Designing a nanobody against a Chryseobacterium YD repeat-containing protein

Target, a YD repeat-containing protein from Chryseobacterium, possibly a single domain: MNISYYDFQNLTDRQTQYELVLTHGRIISERMVSQSRYVLYEISNFSVELIYDNMHNKIIGMNLFEKHSSYR

Starting nanobody: QVQLVESGGGPVEAGGSLRLSCAASGRGLEDYVIAWFRQAPGKEREFLSVLGWSGLILSIADSVKGRFTMSRDPAKITVYLQMNGLKPEDTAVYYCAAGPLVLYRGRTRPSAYADWGQGTQVTVSS

The predicted pose of the binder on its target:
Amino acid sequence: MNISYYDFQNLTDRQTQYELVLTHGRIISERMVSQSRYVLYEISNFSVELIYDNMHNKIIGMNLFEKHSSYR
Amino acid sequence: QVQLVESGGGPVEAGGSLRLSCAASGRGLEDYVIAWFRQAPGKEREFLSVLGWSGLILSIADSVKGRFTMSRDPAKITVYLQMNGLKPEDTAVYYCAAGPLVLYRGRTRPSAYADWGQGTQVTVSS
Repeated sequence: MNISYYDFQNLTDRQTQYELVLTHGRIISERMVSQSRYVLYEISNFSVELIYDNMHNKIIGMNLFEKHSSYR
Repeated sequence: QVQLVESGGGPVEAGGSLRLSCAASGRGLEDYVIAWFRQAPGKEREFLSVLGWSGLILSIADSVKGRFTMSRDPAKITVYLQMNGLKPEDTAVYYCAAGPLVLYRGRTRPSAYADWGQGTQVTVSS
């Protein structure tokens, strides 16, 4: 999939953003913080971090990074 | 858990069209993807297409691309499979299936889906 950071950021529907990340994203890293799981995905030339509620198997947040990155 | 009921199957002549419906019920439906599969006698279940809650078609099999499409009516919690240009080889039992979005990785195998309907028969005559 080839989508620019700006085009992704300008999607107004958060559910569409989640679906694109989970369909086309490549997992770079995972980390646990408290009761949440943070998963970093690579998409085209940018990164998206999805934040999961482990108890309910649900996405509760998202962070965008214009360049590929790795976090701890 | 998602409950699924297919309908709309039946006999149809080659070249004809048919629209299948999949009625979904359950909590948190926005957290699921809905897929269509089919199974001809003596064959494994074949992936056809998968749709997200947003209405985005996340994947569609090359064998039906251009002839089949998916859509949904969120007000009725119904997912449709529109089948055009039907051929005798499309004869099969058609199933809808649901799997959690967060576990979806472009997987087209039946094992990726936890909830299944009972199926609806489509028979295409020459």

The target site combines a helical face (Gln15, Thr16, Tyr18, Glu19, Leu20, Leu22, Thr23), nearby strands (Ile27, Glu30, Arg37, Tyr52, Asn57, Lys58, Ile59) and the loop residue Asp13. All structures and binding outcomes here are a model's predictions, not laboratory measurements. Numbering is sequential along each chain, and mutations always refer to the binder. The starting nanobody, which the model cannot place reliably, is the first lead.

Problem 1. How does G52K/P100T/L101Y, in the binding loops CDR2 and CDR3, compare with the start?

Solution. It underperforms in silico and is dropped. It adds a positive charge, removes a rigid proline and introduces an aromatic ring, but neither design docks convincingly, so contacts cannot explain the decline.

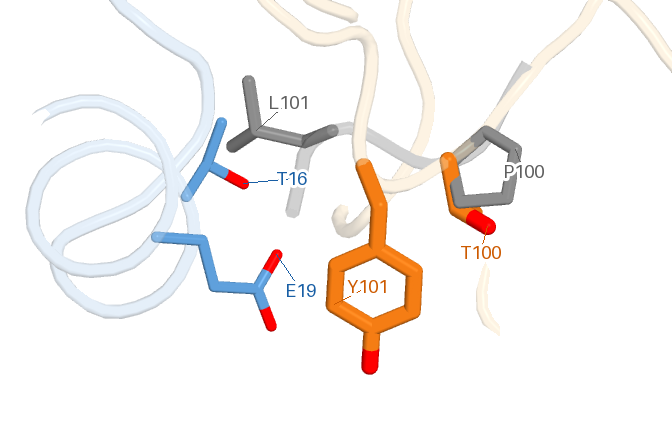
L101Y and P100T near target Thr16 and Glu19, with the old binder overlaid on the new pose, old side chains gray, new ones orange and target residues blue. The close-ups each come from a single predicted structure, whose polar contacts are dashed; only those that persist from model to model count as bonds in the text.

Problem 2. What follows from L56I/L58M, which replaces two CDR2 leucines?

Solution. Predicted affinity rises sharply, and this becomes the current lead. A credible pose appears, with binder Ile56 against target Glu19 and Leu20, and binder Met58 against target Glu19 and Leu22. Both positions stay hydrophobic, so shape probably matters: isoleucine branches nearer the backbone, while methionine is unbranched and flexible. Either mutation, or both, could be responsible.

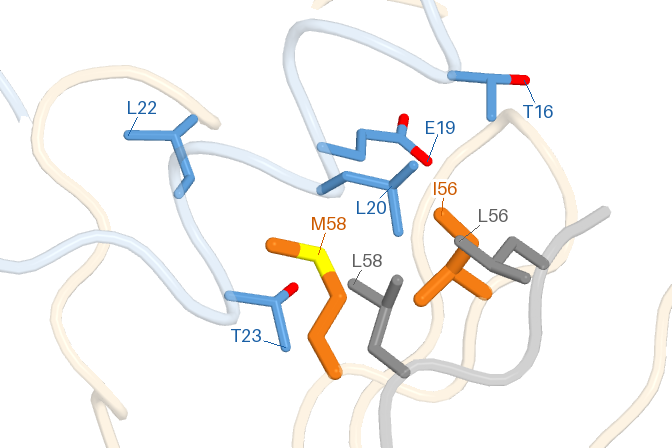
L56I and L58M beside target Glu19, Leu20 and Leu22.

Problem 3. How does M58L/R105P/A112S, spanning CDR2 and CDR3, fare?

Solution. By the model it is less likely to bind, so the lead stands. Binder Leu58 keeps target Glu19 but loses Leu22, and binder Pro105 gives up arginine's contact with target Ile27. Binder position 112 makes no lasting contact either way. The pose shifts, giving binder Ile56 and Leu101 new helix contacts but breaking the salt bridge from binder Asp31 to target Lys58 and the backbone hydrogen bond between binder Glu30 and target Gln15. The losses plausibly outweigh the gains.

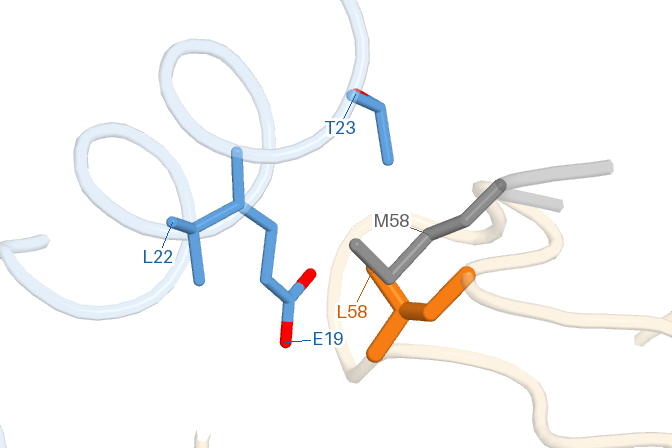
M58L beside target Glu19, Leu22 and Thr23.

Problem 4. What does Y104F/R107Y do in CDR3?

Solution. Predicted affinity is essentially unchanged, and the design is not adopted. Binder Phe104 rests on target Leu22 as tyrosine does, suggesting the hydroxyl is dispensable. Binder Tyr107 only grazes that leucine, replacing an arginine with no stable contact.

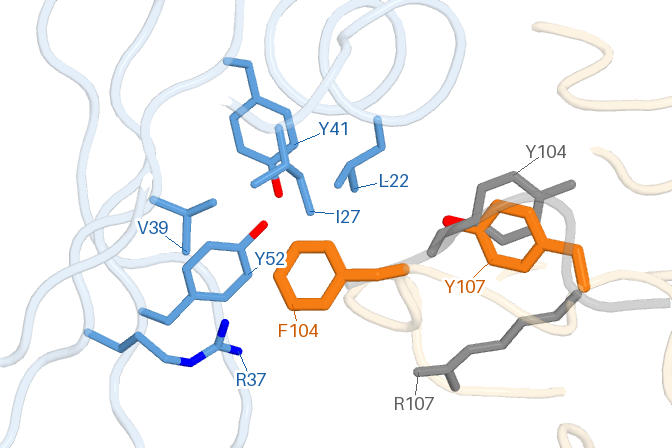
Y104F and R107Y near target Leu22, Ile27, Arg37 and Tyr52.

Problem 5. What is the effect of W53Y/Y104F/A114D, across CDR2 and CDR3?

Solution. The design outperforms the current lead in silico and replaces it. Like tryptophan, binder Tyr53 lies against target Gln15 and makes a backbone hydrogen bond to target Glu19. Binder position 104 eases off target Leu22, and binder position 114 remains without a partner. These contacts do not explain the gain.

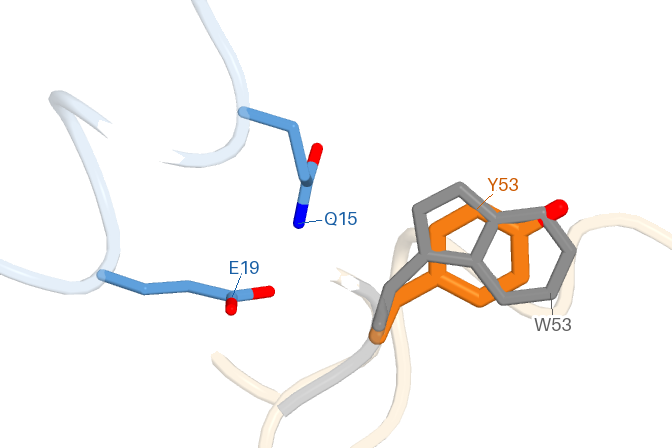
W53Y beside target Gln15 and Glu19.

Problem 6. Where does the CDR3 design G99L/R107Y/A112G stand?

Solution. Predicted affinity rises, and all three mutations enter the current lead. None of the new residues holds the target steadily, and binder position 107 loses its faint touch on target Leu22. Elsewhere, binder Leu101 gains target Ile59, and binder Arg105 forms a salt bridge with target Glu30, though it also nears the like-charged target Arg37. The mutations may act indirectly by reshaping the loop.

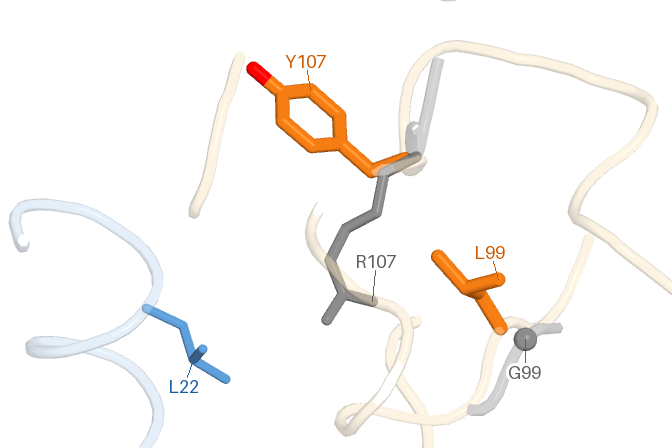
R107Y and G99L with target Leu22.

Problem 7. What happens with G52D/G55K/L101I, which puts charges in CDR2 and alters a CDR3 leucine?

Solution. The design is far less likely to bind, by the model, and is discarded. In the lead, binder Gly52 and Gly55 skim target Glu19, while binder Leu101 spans target Leu22 and Ile59. The variant has no dependable pose. The glycine positions may lack room for side chains, and aspartate could repel target Glu19.

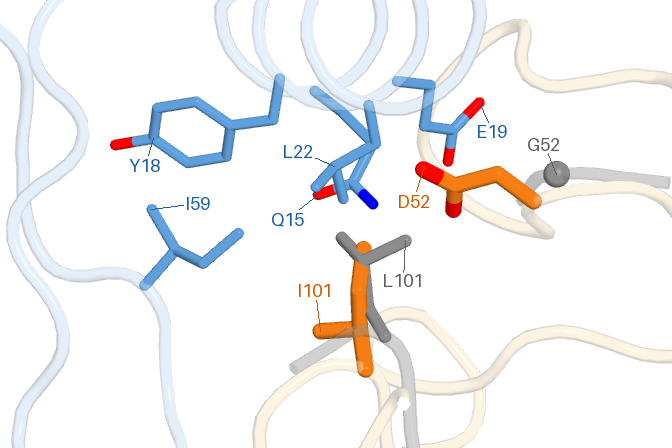
L101I and G52D overlaid on the lead's pose, near target Glu19, Leu22 and Ile59.

Problem 8. How does E30R/G52K/L101D, with one mutation in each CDR, compare?

Solution. Predicted affinity falls steeply, leaving the lead in place. The model can no longer settle the complex. In the lead, binder Glu30 bonds to target Gln15 through backbone, which arginine could in principle preserve. Likelier causes are crowding at binder position 52 and a charge where binder Leu101 meets the hydrophobic target Leu22 and Ile59.

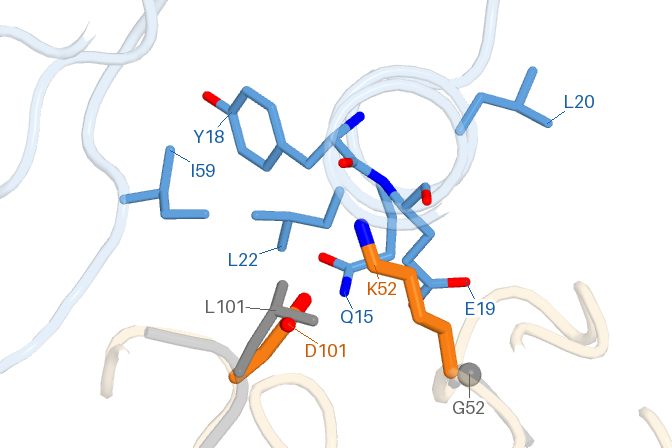
L101D and G52K overlaid on the lead's pose, near target Glu19, Leu22 and Ile59.

Problem 9. What comes of Y53G/S54T/V102I, in CDR2 and CDR3?

Solution. It underperforms heavily in silico, with no reliable pose, and is set aside. Glycine removes the ring that covers target Gln15. Binder Ser54 normally sits against target Thr16 and hydrogen bonds to target Glu19 through both backbone and side chain, while binder Val102 nestles among target Tyr52, Asn57 and Lys58. Either spot may be too snug for an extra carbon.

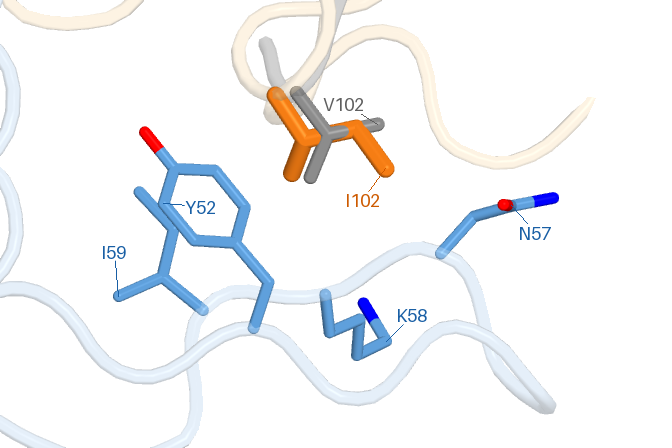
V102I among target Tyr52, Asn57, Lys58 and Ile59.

Problem 10. How does S54L/V102I behave, with binder Tyr53 left alone?

Solution. Predicted affinity again falls far below that of the lead, which stays. No trustworthy pose emerges even with the ring present. Leucine cannot supply serine's side-chain hydrogen bond to target Glu19, though V102I, shared with the previous design, could also be at fault.

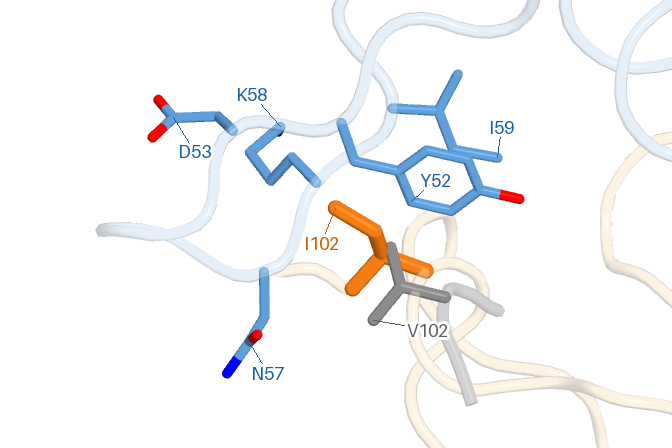
V102I overlaid on the lead's pose, near target Tyr52, Asn57 and Lys58.

Problem 11. What does the model make of S54R/G55D/I56V, all in CDR2?

Solution. It finds binding much less likely, and the mutations are dropped. Arginine might seem a natural partner for target Glu19, yet the placement becomes uncertain. Its bulk may not fit where serine does, aspartate may repel that glutamate, and valine shortens the side chain that reaches target Leu20.

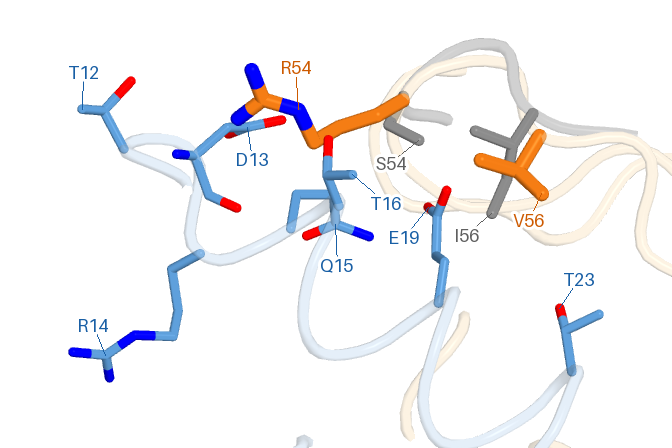
S54R and I56V overlaid on the lead's pose, near target Thr16, Glu19 and Thr23.

Problem 12. How does the CDR2 design Y53F/S54V/I56L fare?

Solution. It underperforms by a wide margin in silico and is not kept. Binder Phe53 loses target Gln15, which binder Val54 picks up, and binder Leu56 touches target Thr16 as well as Leu20. Binder residues 55 to 57 gain backbone hydrogen bonds to target Glu19, but that glutamate loses the serine hydroxyl and its contact with binder Met58. New backbone bonds apparently cannot make up for the original arrangement.

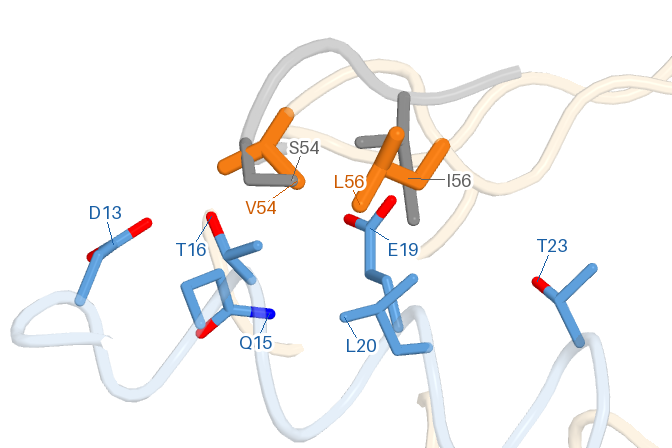
S54V and I56L beside target Gln15, Thr16, Glu19 and Leu20.

Problem 13. What results from G55A/L101M/V102G, across CDR2 and CDR3?

Solution. A large fall in predicted affinity leaves the lead unchanged, and the variant lacks a clear pose. Glycine removes the side chain that meets target Tyr52, Asn57 and Lys58, and may loosen CDR3. Methionine may fit target Leu22 and Ile59 less well than leucine, and alanine could crowd target Glu19.

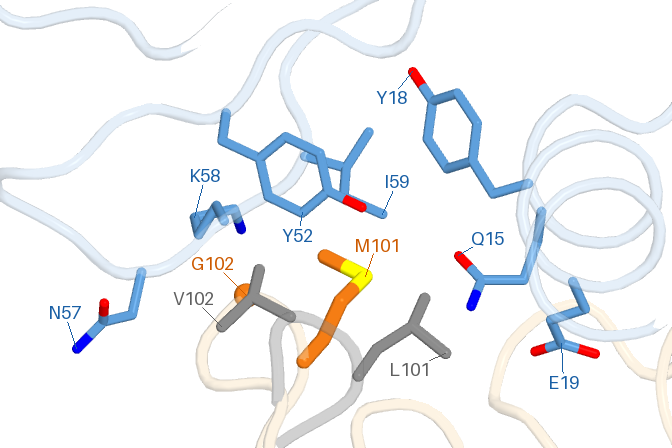
L101M and V102G overlaid on the lead's pose, near target Tyr52, Asn57, Lys58 and Ile59.

Problem 14. Where does S54I/V102N/F104R, in the same two loops, land?

Solution. By the model it is far less likely to bind, and the lead holds. The binder no longer docks reliably, perhaps because polarity is reversed at each position. Isoleucine removes the hydroxyl serving target Glu19, asparagine replaces a hydrophobe beside target Tyr52, and arginine puts a charge where phenylalanine rests on target Leu22.

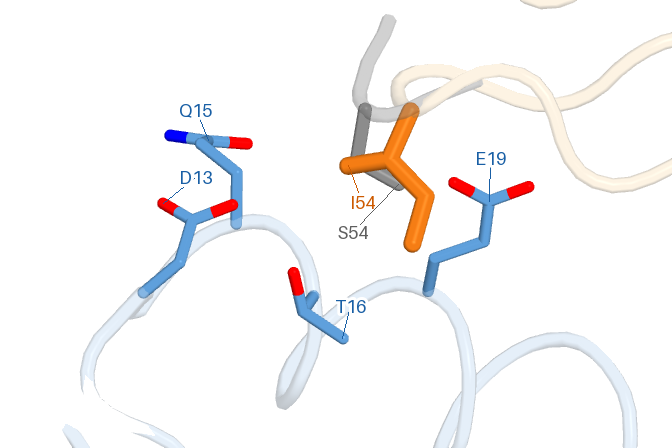
S54I near target Gln15, Thr16 and Glu19.

Problem 15. What happens when Y53E/M58R brings two charges into CDR2?

Solution. Predicted affinity falls sharply, so neither is retained. Binder Glu53 keeps the backbone bond to target Glu19 but loses the packing against Gln15. Binder Arg58 abandons methionine's contacts with target Glu19 and Leu22. Although binder Ile56 and Ile57 gain backbone bonds to target Glu19, CDR3 loses target Ile59 and the salt bridge to target Glu30, suggesting that the two loops' placements are coupled.

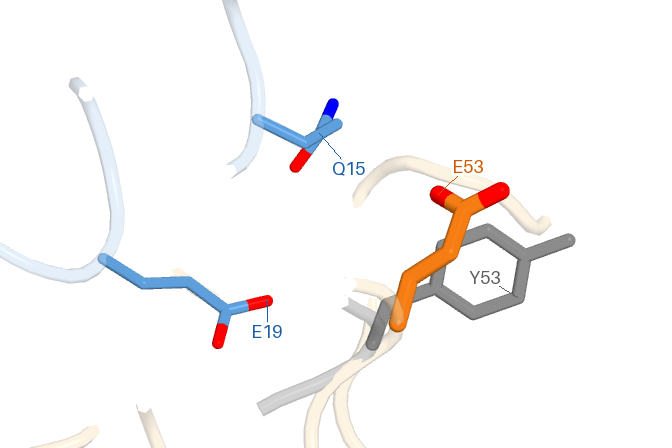
Y53E beside target Gln15 and Glu19.

Problem 16. How does the CDR2 pair S54E/I56L compare with the current lead?

Solution. It greatly underperforms in silico, has no convincing pose and is rejected. Glutamate replaces a hydrogen bond donor to target Glu19 with a probably repulsive charge. Leucine may also alter the fit against target Leu20, and the two effects cannot be separated.

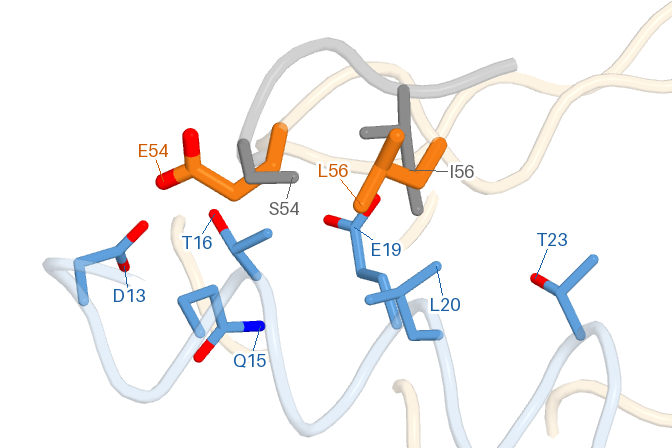
S54E and I56L overlaid on the lead's pose, near target Thr16, Glu19 and Leu20.

The best design overall is that of Problem 6, carrying W53Y/L56I/L58M/G99L/Y104F/R107Y/A112G/A114D. It far outperforms the start in silico, with moderate confidence in its predicted interface.

Final nanobody: QVQLVESGGGPVEAGGSLRLSCAASGRGLEDYVIAWFRQAPGKEREFLSVLGYSGIIMSIADSVKGRFTMSRDPAKITVYLQMNGLKPEDTAVYYCAALPLVLFRGYTRPSGYDDWGQGTQVTVSS

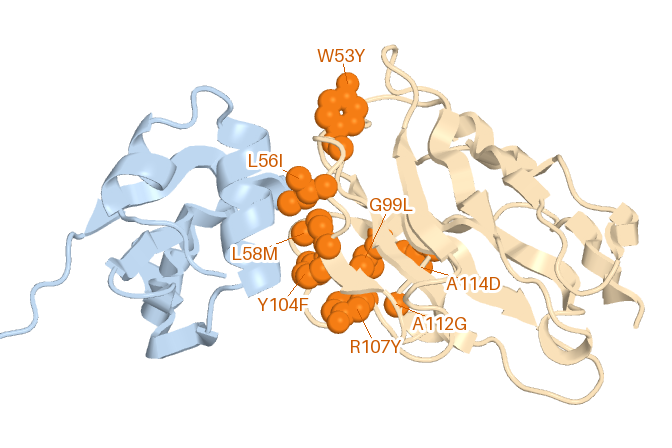
The whole final complex, with the target pale blue, the binder pale orange and side chains that differ from the start as orange spheres.

The predictions favor a binder that holds the target helix with CDR2. That means an aromatic ring at binder position 53 against target Gln15, serine at binder 54 bonding to target Glu19, and hydrophobic binder Ile56 and Met58 against target Leu20 and Leu22, respectively. Every design replacing binder Ser54 fares far worse, as do those adding side chains at binder Gly52 or Gly55 in the best design.

In CDR3, the model favors hydrophobic binder Leu101 and Phe104 around target Leu22, compact binder Val102 by target Tyr52, Asn57 and Lys58, and binder Arg105 paired with target Glu30. In CDR1, binder Asp31 pairs with target Lys58, and binder Glu30 makes a backbone bond to target Gln15. The predictions argue against charges at the hydrophobic positions and against added bulk or acids beside target Glu19. Because mutations always come in groups here, each single-position preference remains an inference.